# Recognising a helical face of FliT with a nanobody

A glutamate projects from the first helix of the flagellar protein FliT from Saccharospirillaceae, placing a charge amid leucine, tyrosine and methionine side chains. The nanobody considered here meets it with both backbone and side chain.

Target sequence: MKASDRLQIEYDLMTELTACEEQALDAIGRADWVALAGLATELDRIAGNINQAMAKGFHSPDVASKLQRLLELYQKALLQAQGANEALKQQEKDLLQQRSDIATQAPPKDSSSET

Starting nanobody: QVQLQESGGGLEQAGDSLRLSCAASGLTFSDYSMGWFRQAPGKEREFVAYIDDDGDDIYYTNSVKGRFTISRDNAKNTVYLQMNSLKPEDTAVYYCARSDEEDVSVSTSYYDYWGQGTQVTVSS

Predicted structure:
Amino acid sequence: MKASDRLQIEYDLMTELTACEEQALDAIGRADWVALAGLATELDRIAGNINQAMAKGFHSPDVASKLQRLLELYQKALLQAQGANEALKQQEKDLLQQRSDIATQAPPKDSSSET
Amino acid sequence: QVQLQESGGGLEQAGDSLRLSCAASGLTFSDYSMGWFRQAPGKEREFVAYIDDDGDDIYYTNSVKGRFTISRDNAKNTVYLQMNSLKPEDTAVYYCARSDEEDVSVSTSYYDYWGQGTQVTVSS
Repeated sequence: MKASDRLQIEYDLMTELTACEEQALDAIGRADWVALAGLATELDRIAGNINQAMAKGFHSPDVASKLQRLLELYQKALLQAQGANEALKQQEKDLLQQRSDIATQAPPKDSSSET
Repeated sequence: QVQLQESGGGLEQAGDSLRLSCAASGLTFSDYSMGWFRQAPGKEREFVAYIDDDGDDIYYTNSVKGRFTISRDNAKNTVYLQMNSLKPEDTAVYYCARSDEEDVSVSTSYYDYWGQGTQVTVSS
């Protein structure tokens, strides 16, 4: 692999990782789980590009270290999203119980309309 | 013992040109690849340009492509950075650095000798 080719690959990957890291920090800080879902897709694409480059002999401790940091940030964000999801599931469970309680107090359909 | 000394920095206006030189002392200059880096106040040192030992393999960071030209004169043990169409964001201390031909990176850790730097300031 020519040095200029390696430098181009490394530069492009570092630029993409930096942009993704900034977006992840913003998503975590704002609890924006929709933005977080979009970042998962982008992270998969970047990781795929890194894997393809490594298959061709590319190696960069800087790219590897930044990817590791970004995966750690994403894992942290997933734990926060999981906590919010559990809270929503509990709220839904409570509402379904209230609906069930109301339904059991409702009288049966008036069978006299059928007679 | 390898020593690198940058020169040619100064105060310029946007749109101006400036040529930096990096004089190397020590044996085997022509055996090594060279790079230019820059460090703006409050920022990490960043890669600018690379040239291999015979000048055939050259790479520029995207922000300087088309504006900067790296070259070398192995007879004079000197590397140059011609900076055209200067912008305020080019303001930084510019460093030349020597790398091993086997491995190269935008990372500073791949460069074993560094100059002391030369200040370039571009006003708008």

Every structure and binding verdict here is a prediction from a modelled interface, not a measurement. Numbering runs sequentially along each chain and follows no antibody scheme.

The glutamate is target E10, which hydrogen-bonds to S105 and the backbone of V106 in the binder's CDR3. A turn earlier on the helix, target L7 lies against binder Y50, Y59 and V104. In the binder's framework, N62 touches target Y11 and K65 hydrogen-bonds to target Q8. This design is the first lead, and each candidate is made from the current lead and compared with it.

## Candidate 1: D57S

D57S, in CDR2, is predicted to destabilize the complex and is dropped. The aspartate rests against target A3 and S4, hydrogen-bonding to their backbone and to the S4 side chain. With serine, the binder cannot be placed reliably. A carboxylate suits the exposed amides at the start of a helix, and serine probably lacks the reach and charge to substitute.

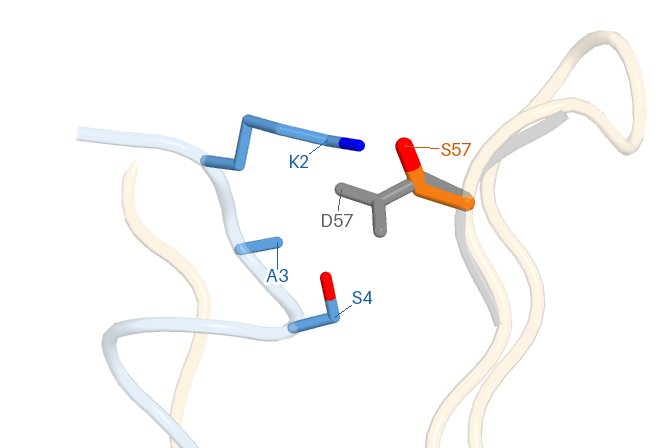
D57S is overlaid on the earlier pose, with the old side chain in gray, the new one in orange and target K2, A3 and S4 in blue. In every panel, a dashed line is a polar contact in that particular model; some don't hold up in repeat predictions, and the text doesn't count them.

## Candidate 2: D31G

With D31G the ranking is essentially unchanged, so the current lead stands. Neither aspartate nor glycine at this CDR1 position keeps up any contact with FliT, which may be why removing the side chain matters so little.

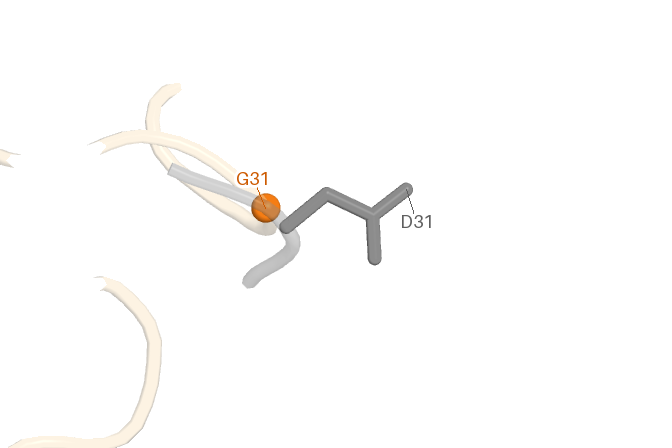
D31G is shown with no target residue near enough to draw.

## Candidate 3: S107P

The modelled interface deteriorates with S107P, and serine stays. This CDR3 residue hydrogen-bonds to target D62, outside the first helix, whereas the proline variant has no dependable docked position. Proline removes the hydroxyl and restricts the backbone, and either effect could contribute.

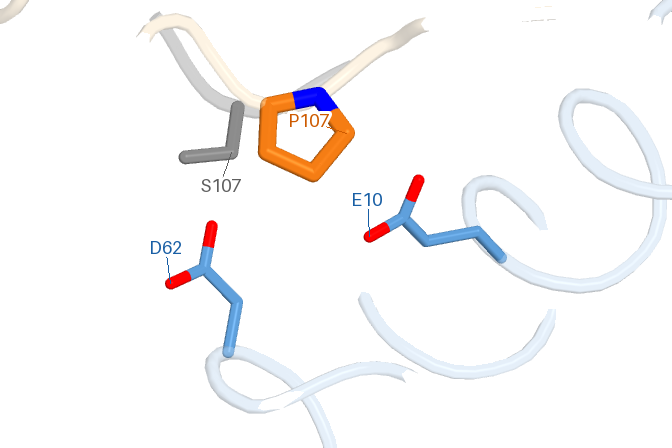
S107P is laid onto the earlier pose beside target E10 and D62.

## Candidate 4: I58M

I58M ranks about level with the current lead and is not kept. Although it sits between the interface residues D57 and Y59 in CDR2, the isoleucine only grazes target S4. The more flexible methionine does no more.

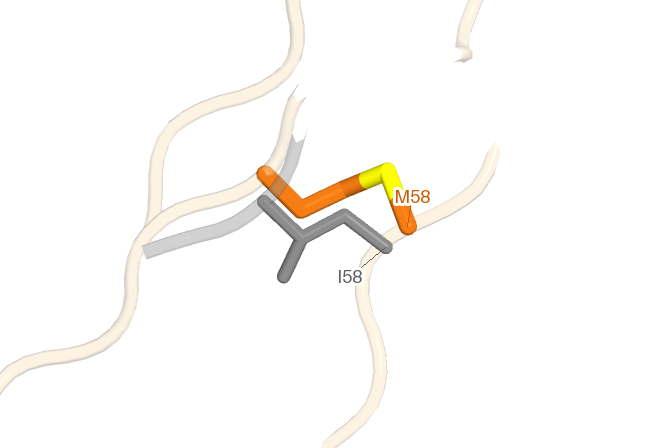
I58M appears with no target residue within drawing distance.

## Candidate 5: Y59K

Y59K ranks worse and is set aside. The CDR2 tyrosine lies across target S4, L7 and Q8; with lysine, the binder's placement becomes uncertain. A broad ring can cover neighbouring turns of a helix, a job that a slender, charged chain probably does poorly.

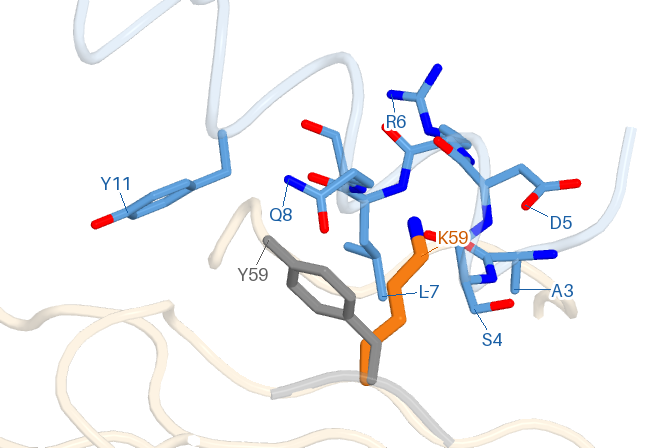
Y59K is superimposed on the earlier pose, with target residues including S4, L7, Q8 and Y11.

## Candidate 6: D57Q

With D57Q the modelled interface deteriorates, leaving the current lead in place. No trustworthy pose emerges to replace the aspartate's hydrogen bonds with target A3 and S4. Glutamine can form such bonds too, but it is longer and neutral, which suggests that geometry or charge matters here.

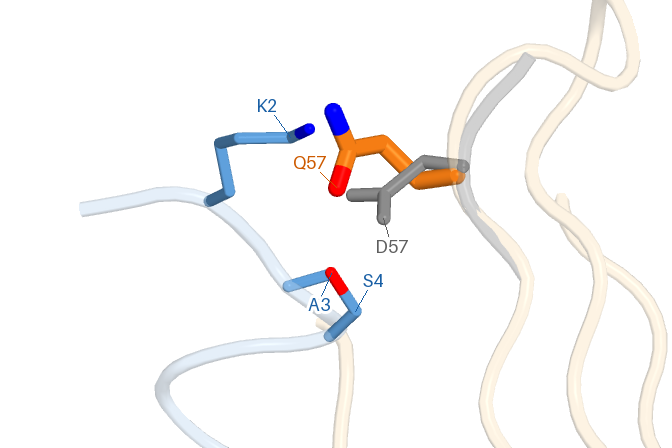
D57Q is overlaid on the earlier pose near target K2, A3 and S4.

## Candidate 7: D57T

D57T is predicted to destabilize the complex, and aspartate is retained. The defined contacts with target A3 and S4 again give way to an uncertain pose. Serine, glutamine and threonine differ in shape but are all uncharged, so the likeliest common cause is loss of the carboxylate at the helix tip.

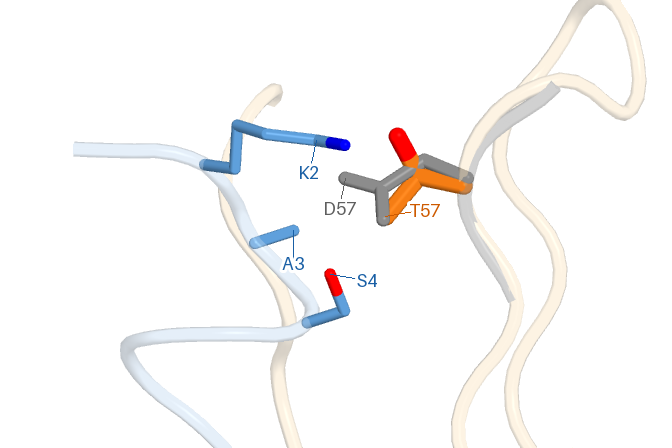
D57T is set on the earlier pose alongside target K2, A3 and S4.

## Candidate 8: T108P

T108P, in CDR3, ranks better and becomes the current lead. The contacts do not explain the gain, since neither threonine nor proline steadily touches FliT. Proline may hold the loop in a useful shape, but that is conjecture.

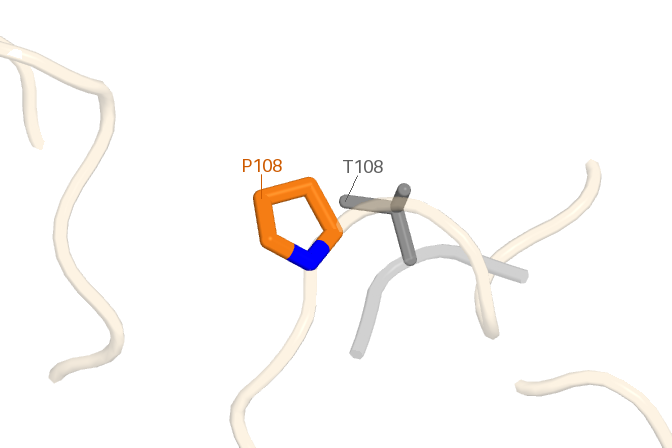
T108P is shown with no target residue close enough to include.

## Candidate 9: V106I

The modelled interface improves with V106I, which joins T108P in the current lead. Just before this edit, the valine lies against target E10 and Y11 and bonds to E10 through its backbone. Isoleucine preserves all of this and also reaches target M14. Its extra carbon plausibly fills nonpolar space while keeping valine's branched shape.

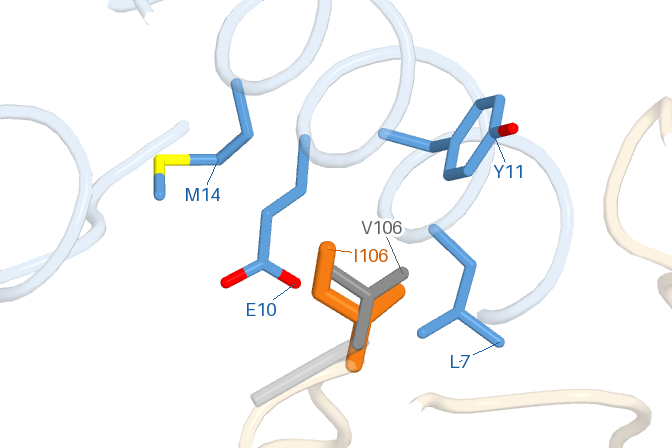
V106I is shown among target L7, E10, Y11 and M14.

## Candidate 10: I106Y

I106Y ranks far worse, so isoleucine remains. Tyrosine keeps the backbone bond to target E10 and the packing against E10 and Y11, but touches L7 instead of M14. Elsewhere, binder T61 loses contact with target Y11, while binder D103 gains a salt bridge to target R6. The ring appears too bulky for this spot and may shift the surrounding interface.

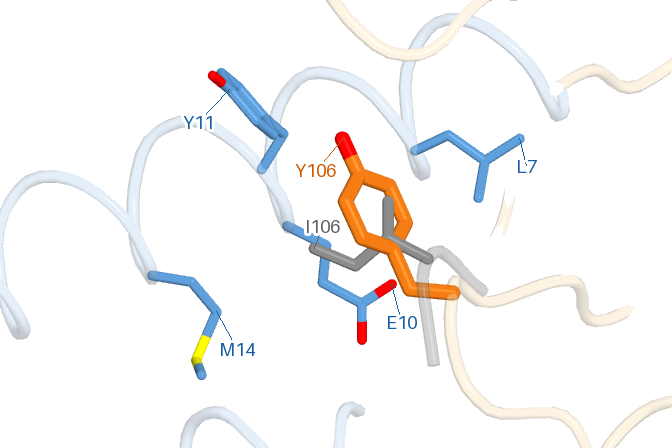
I106Y is drawn with target L7, E10, Y11 and M14.

## Candidate 11: D103E

D103E leaves the predicted stability much as it was and is not carried forward. The CDR3 aspartate only brushes target R6, whereas the longer glutamate lies against it and forms a salt bridge. The cost of shedding water and ordering flexible side chains may cancel the attraction.

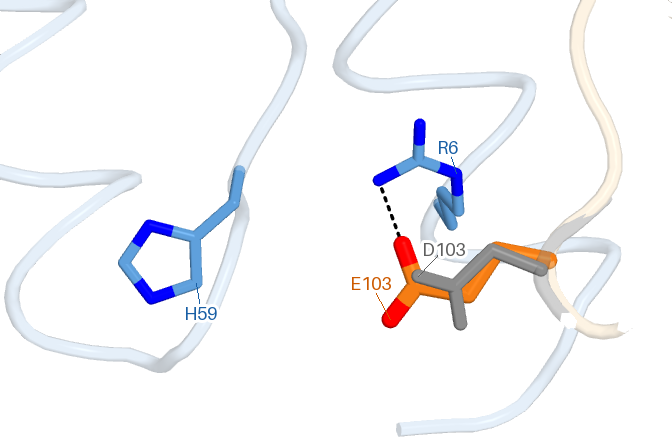
D103E appears beside target R6 and H59.

## Candidate 12: S105I

S105I is predicted to destabilize the complex severely and is discarded. Serine hydrogen-bonds to target E10, and with isoleucine the binder finds no convincing position. Replacing a small hydroxyl group with a bulky hydrocarbon probably both crowds the glutamate and deprives it of a partner.

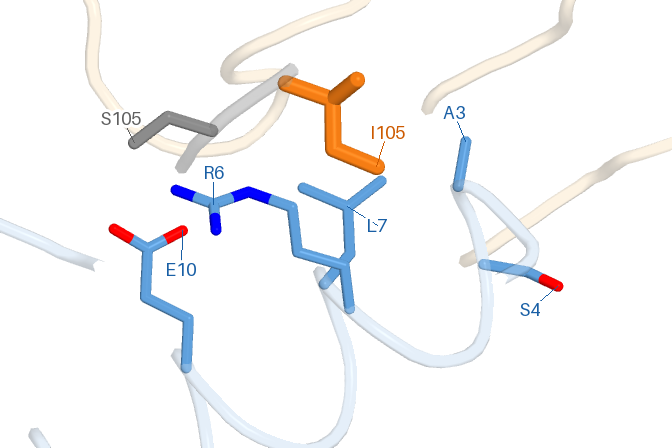
S105I is laid onto the earlier pose with target A3, S4, R6, L7 and E10.

## Candidate 13: Y50F

The ranking holds about steady with Y50F, and the current lead keeps its tyrosine. Either ring at this CDR2 position sits against target A3 and L7, so the hydroxyl seems dispensable. Binder D57 also picks up packing against target K2 and A3, without evident benefit.

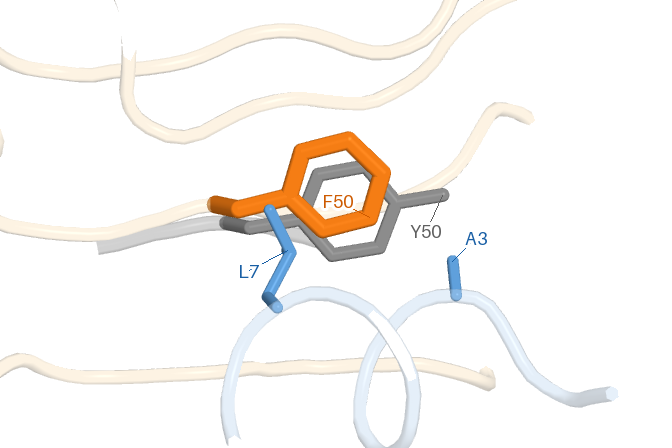
Y50F is shown next to target A3 and L7.

## Candidate 14: I58R

I58R makes no appreciable difference to the ranking and is not adopted. Arginine, like isoleucine and methionine, merely skims target S4. Tolerance of both nonpolar and charged residues suggests that this side chain lies largely outside the interface.

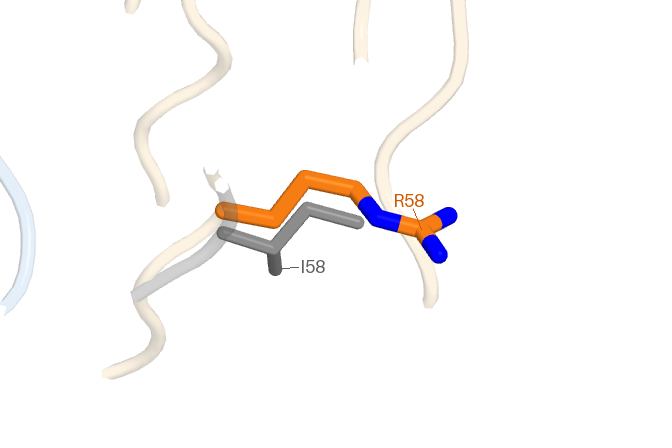
I58R appears with no target residue near enough to draw.

## Candidate 15: Y50G

With Y50G the modelled interface deteriorates sharply, and the edit is dropped. Glycine removes the ring that covers target A3 and L7, and the variant cannot be docked with confidence. Read alongside Y50F, this points to the ring's nonpolar bulk as the important feature, although added backbone flexibility could also play a part.

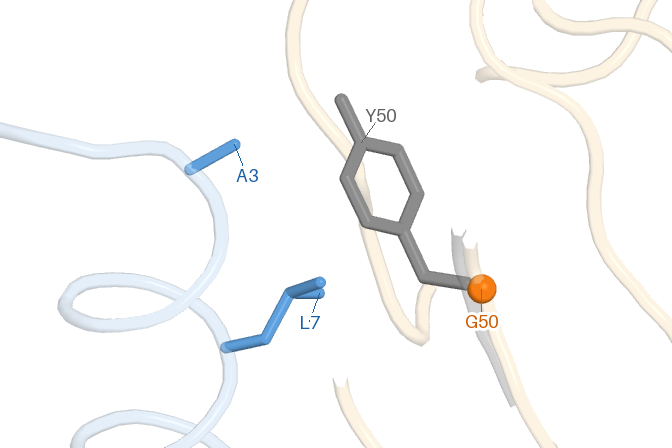
Y50G is overlaid on the earlier pose beside target A3 and L7.

## Candidate 16: S107F

S107F is predicted to stabilize the complex and enters the current lead. Phenylalanine gives up serine's hydrogen bond to target D62 and instead lies against E10, M14 and D62, while binder Y110 now hydrogen-bonds to D62. The gain plausibly comes from broader packing that still leaves D62 a polar partner. Since the serine hydroxyl is replaceable, proline may have ranked worse because it constrains the loop or offers too little in exchange.

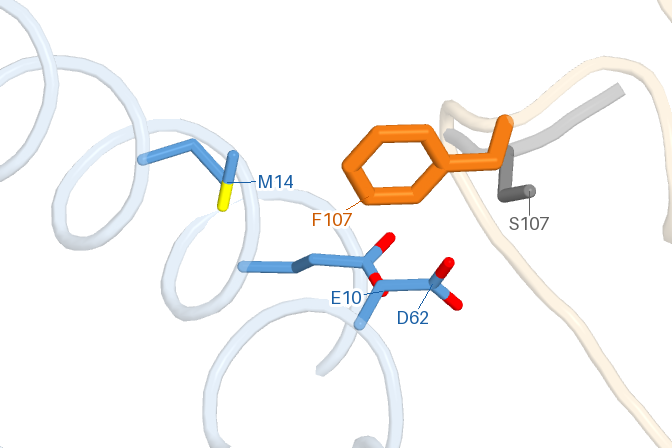
S107F is shown with target E10, M14 and D62.

## The final design and what FliT asks of a binder

The best design is candidate 16, V106I+S107F+T108P. It ranks far better than the starting nanobody, though confidence in its predicted interface is only moderate.

Final sequence: QVQLQESGGGLEQAGDSLRLSCAASGLTFSDYSMGWFRQAPGKEREFVAYIDDDGDDIYYTNSVKGRFTISRDNAKNTVYLQMNSLKPEDTAVYYCARSDEEDVSIFPSYYDYWGQGTQVTVSS

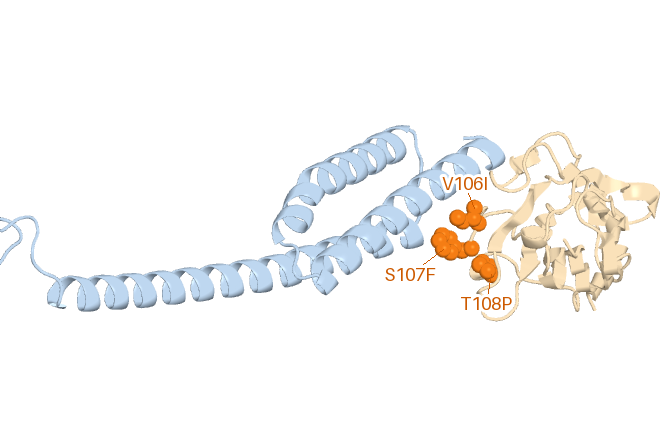
The whole final complex is shown with the target in pale blue, the binder in pale orange and the side chains of V106I+S107F+T108P as orange spheres.

Near the start of the target helix, the predictions favor aspartate at binder position 57, bonded to target A3 and S4. They also favor rings against target L7: tyrosine at binder position 59, and tyrosine or phenylalanine at 50. Binder V104 packs against target A3 and L7 and bonds to R6 through its backbone, and binder T61 touches target Y11, but neither position is tested by an edit.

Around target E10 and M14, the predictions favor a CDR3 with a small hydrogen-bonding serine at 105, a branched isoleucine at 106 and phenylalanine at 107, with binder Y110 partnering target D62. Proline is favored at binder position 108 despite making no steady contact.

On the binder, the predictions argue against neutral replacements at 57, lysine at 59, glycine at 50, nonpolar bulk at 105, a ring as large as tyrosine at 106 and proline at 107. The edits tried at 31, 58 and 103 make little difference, even when one adds a salt bridge. Overall, the models favor keeping the polar anchors at the helix tip and at target E10 while extending well-fitted nonpolar contact toward target M14.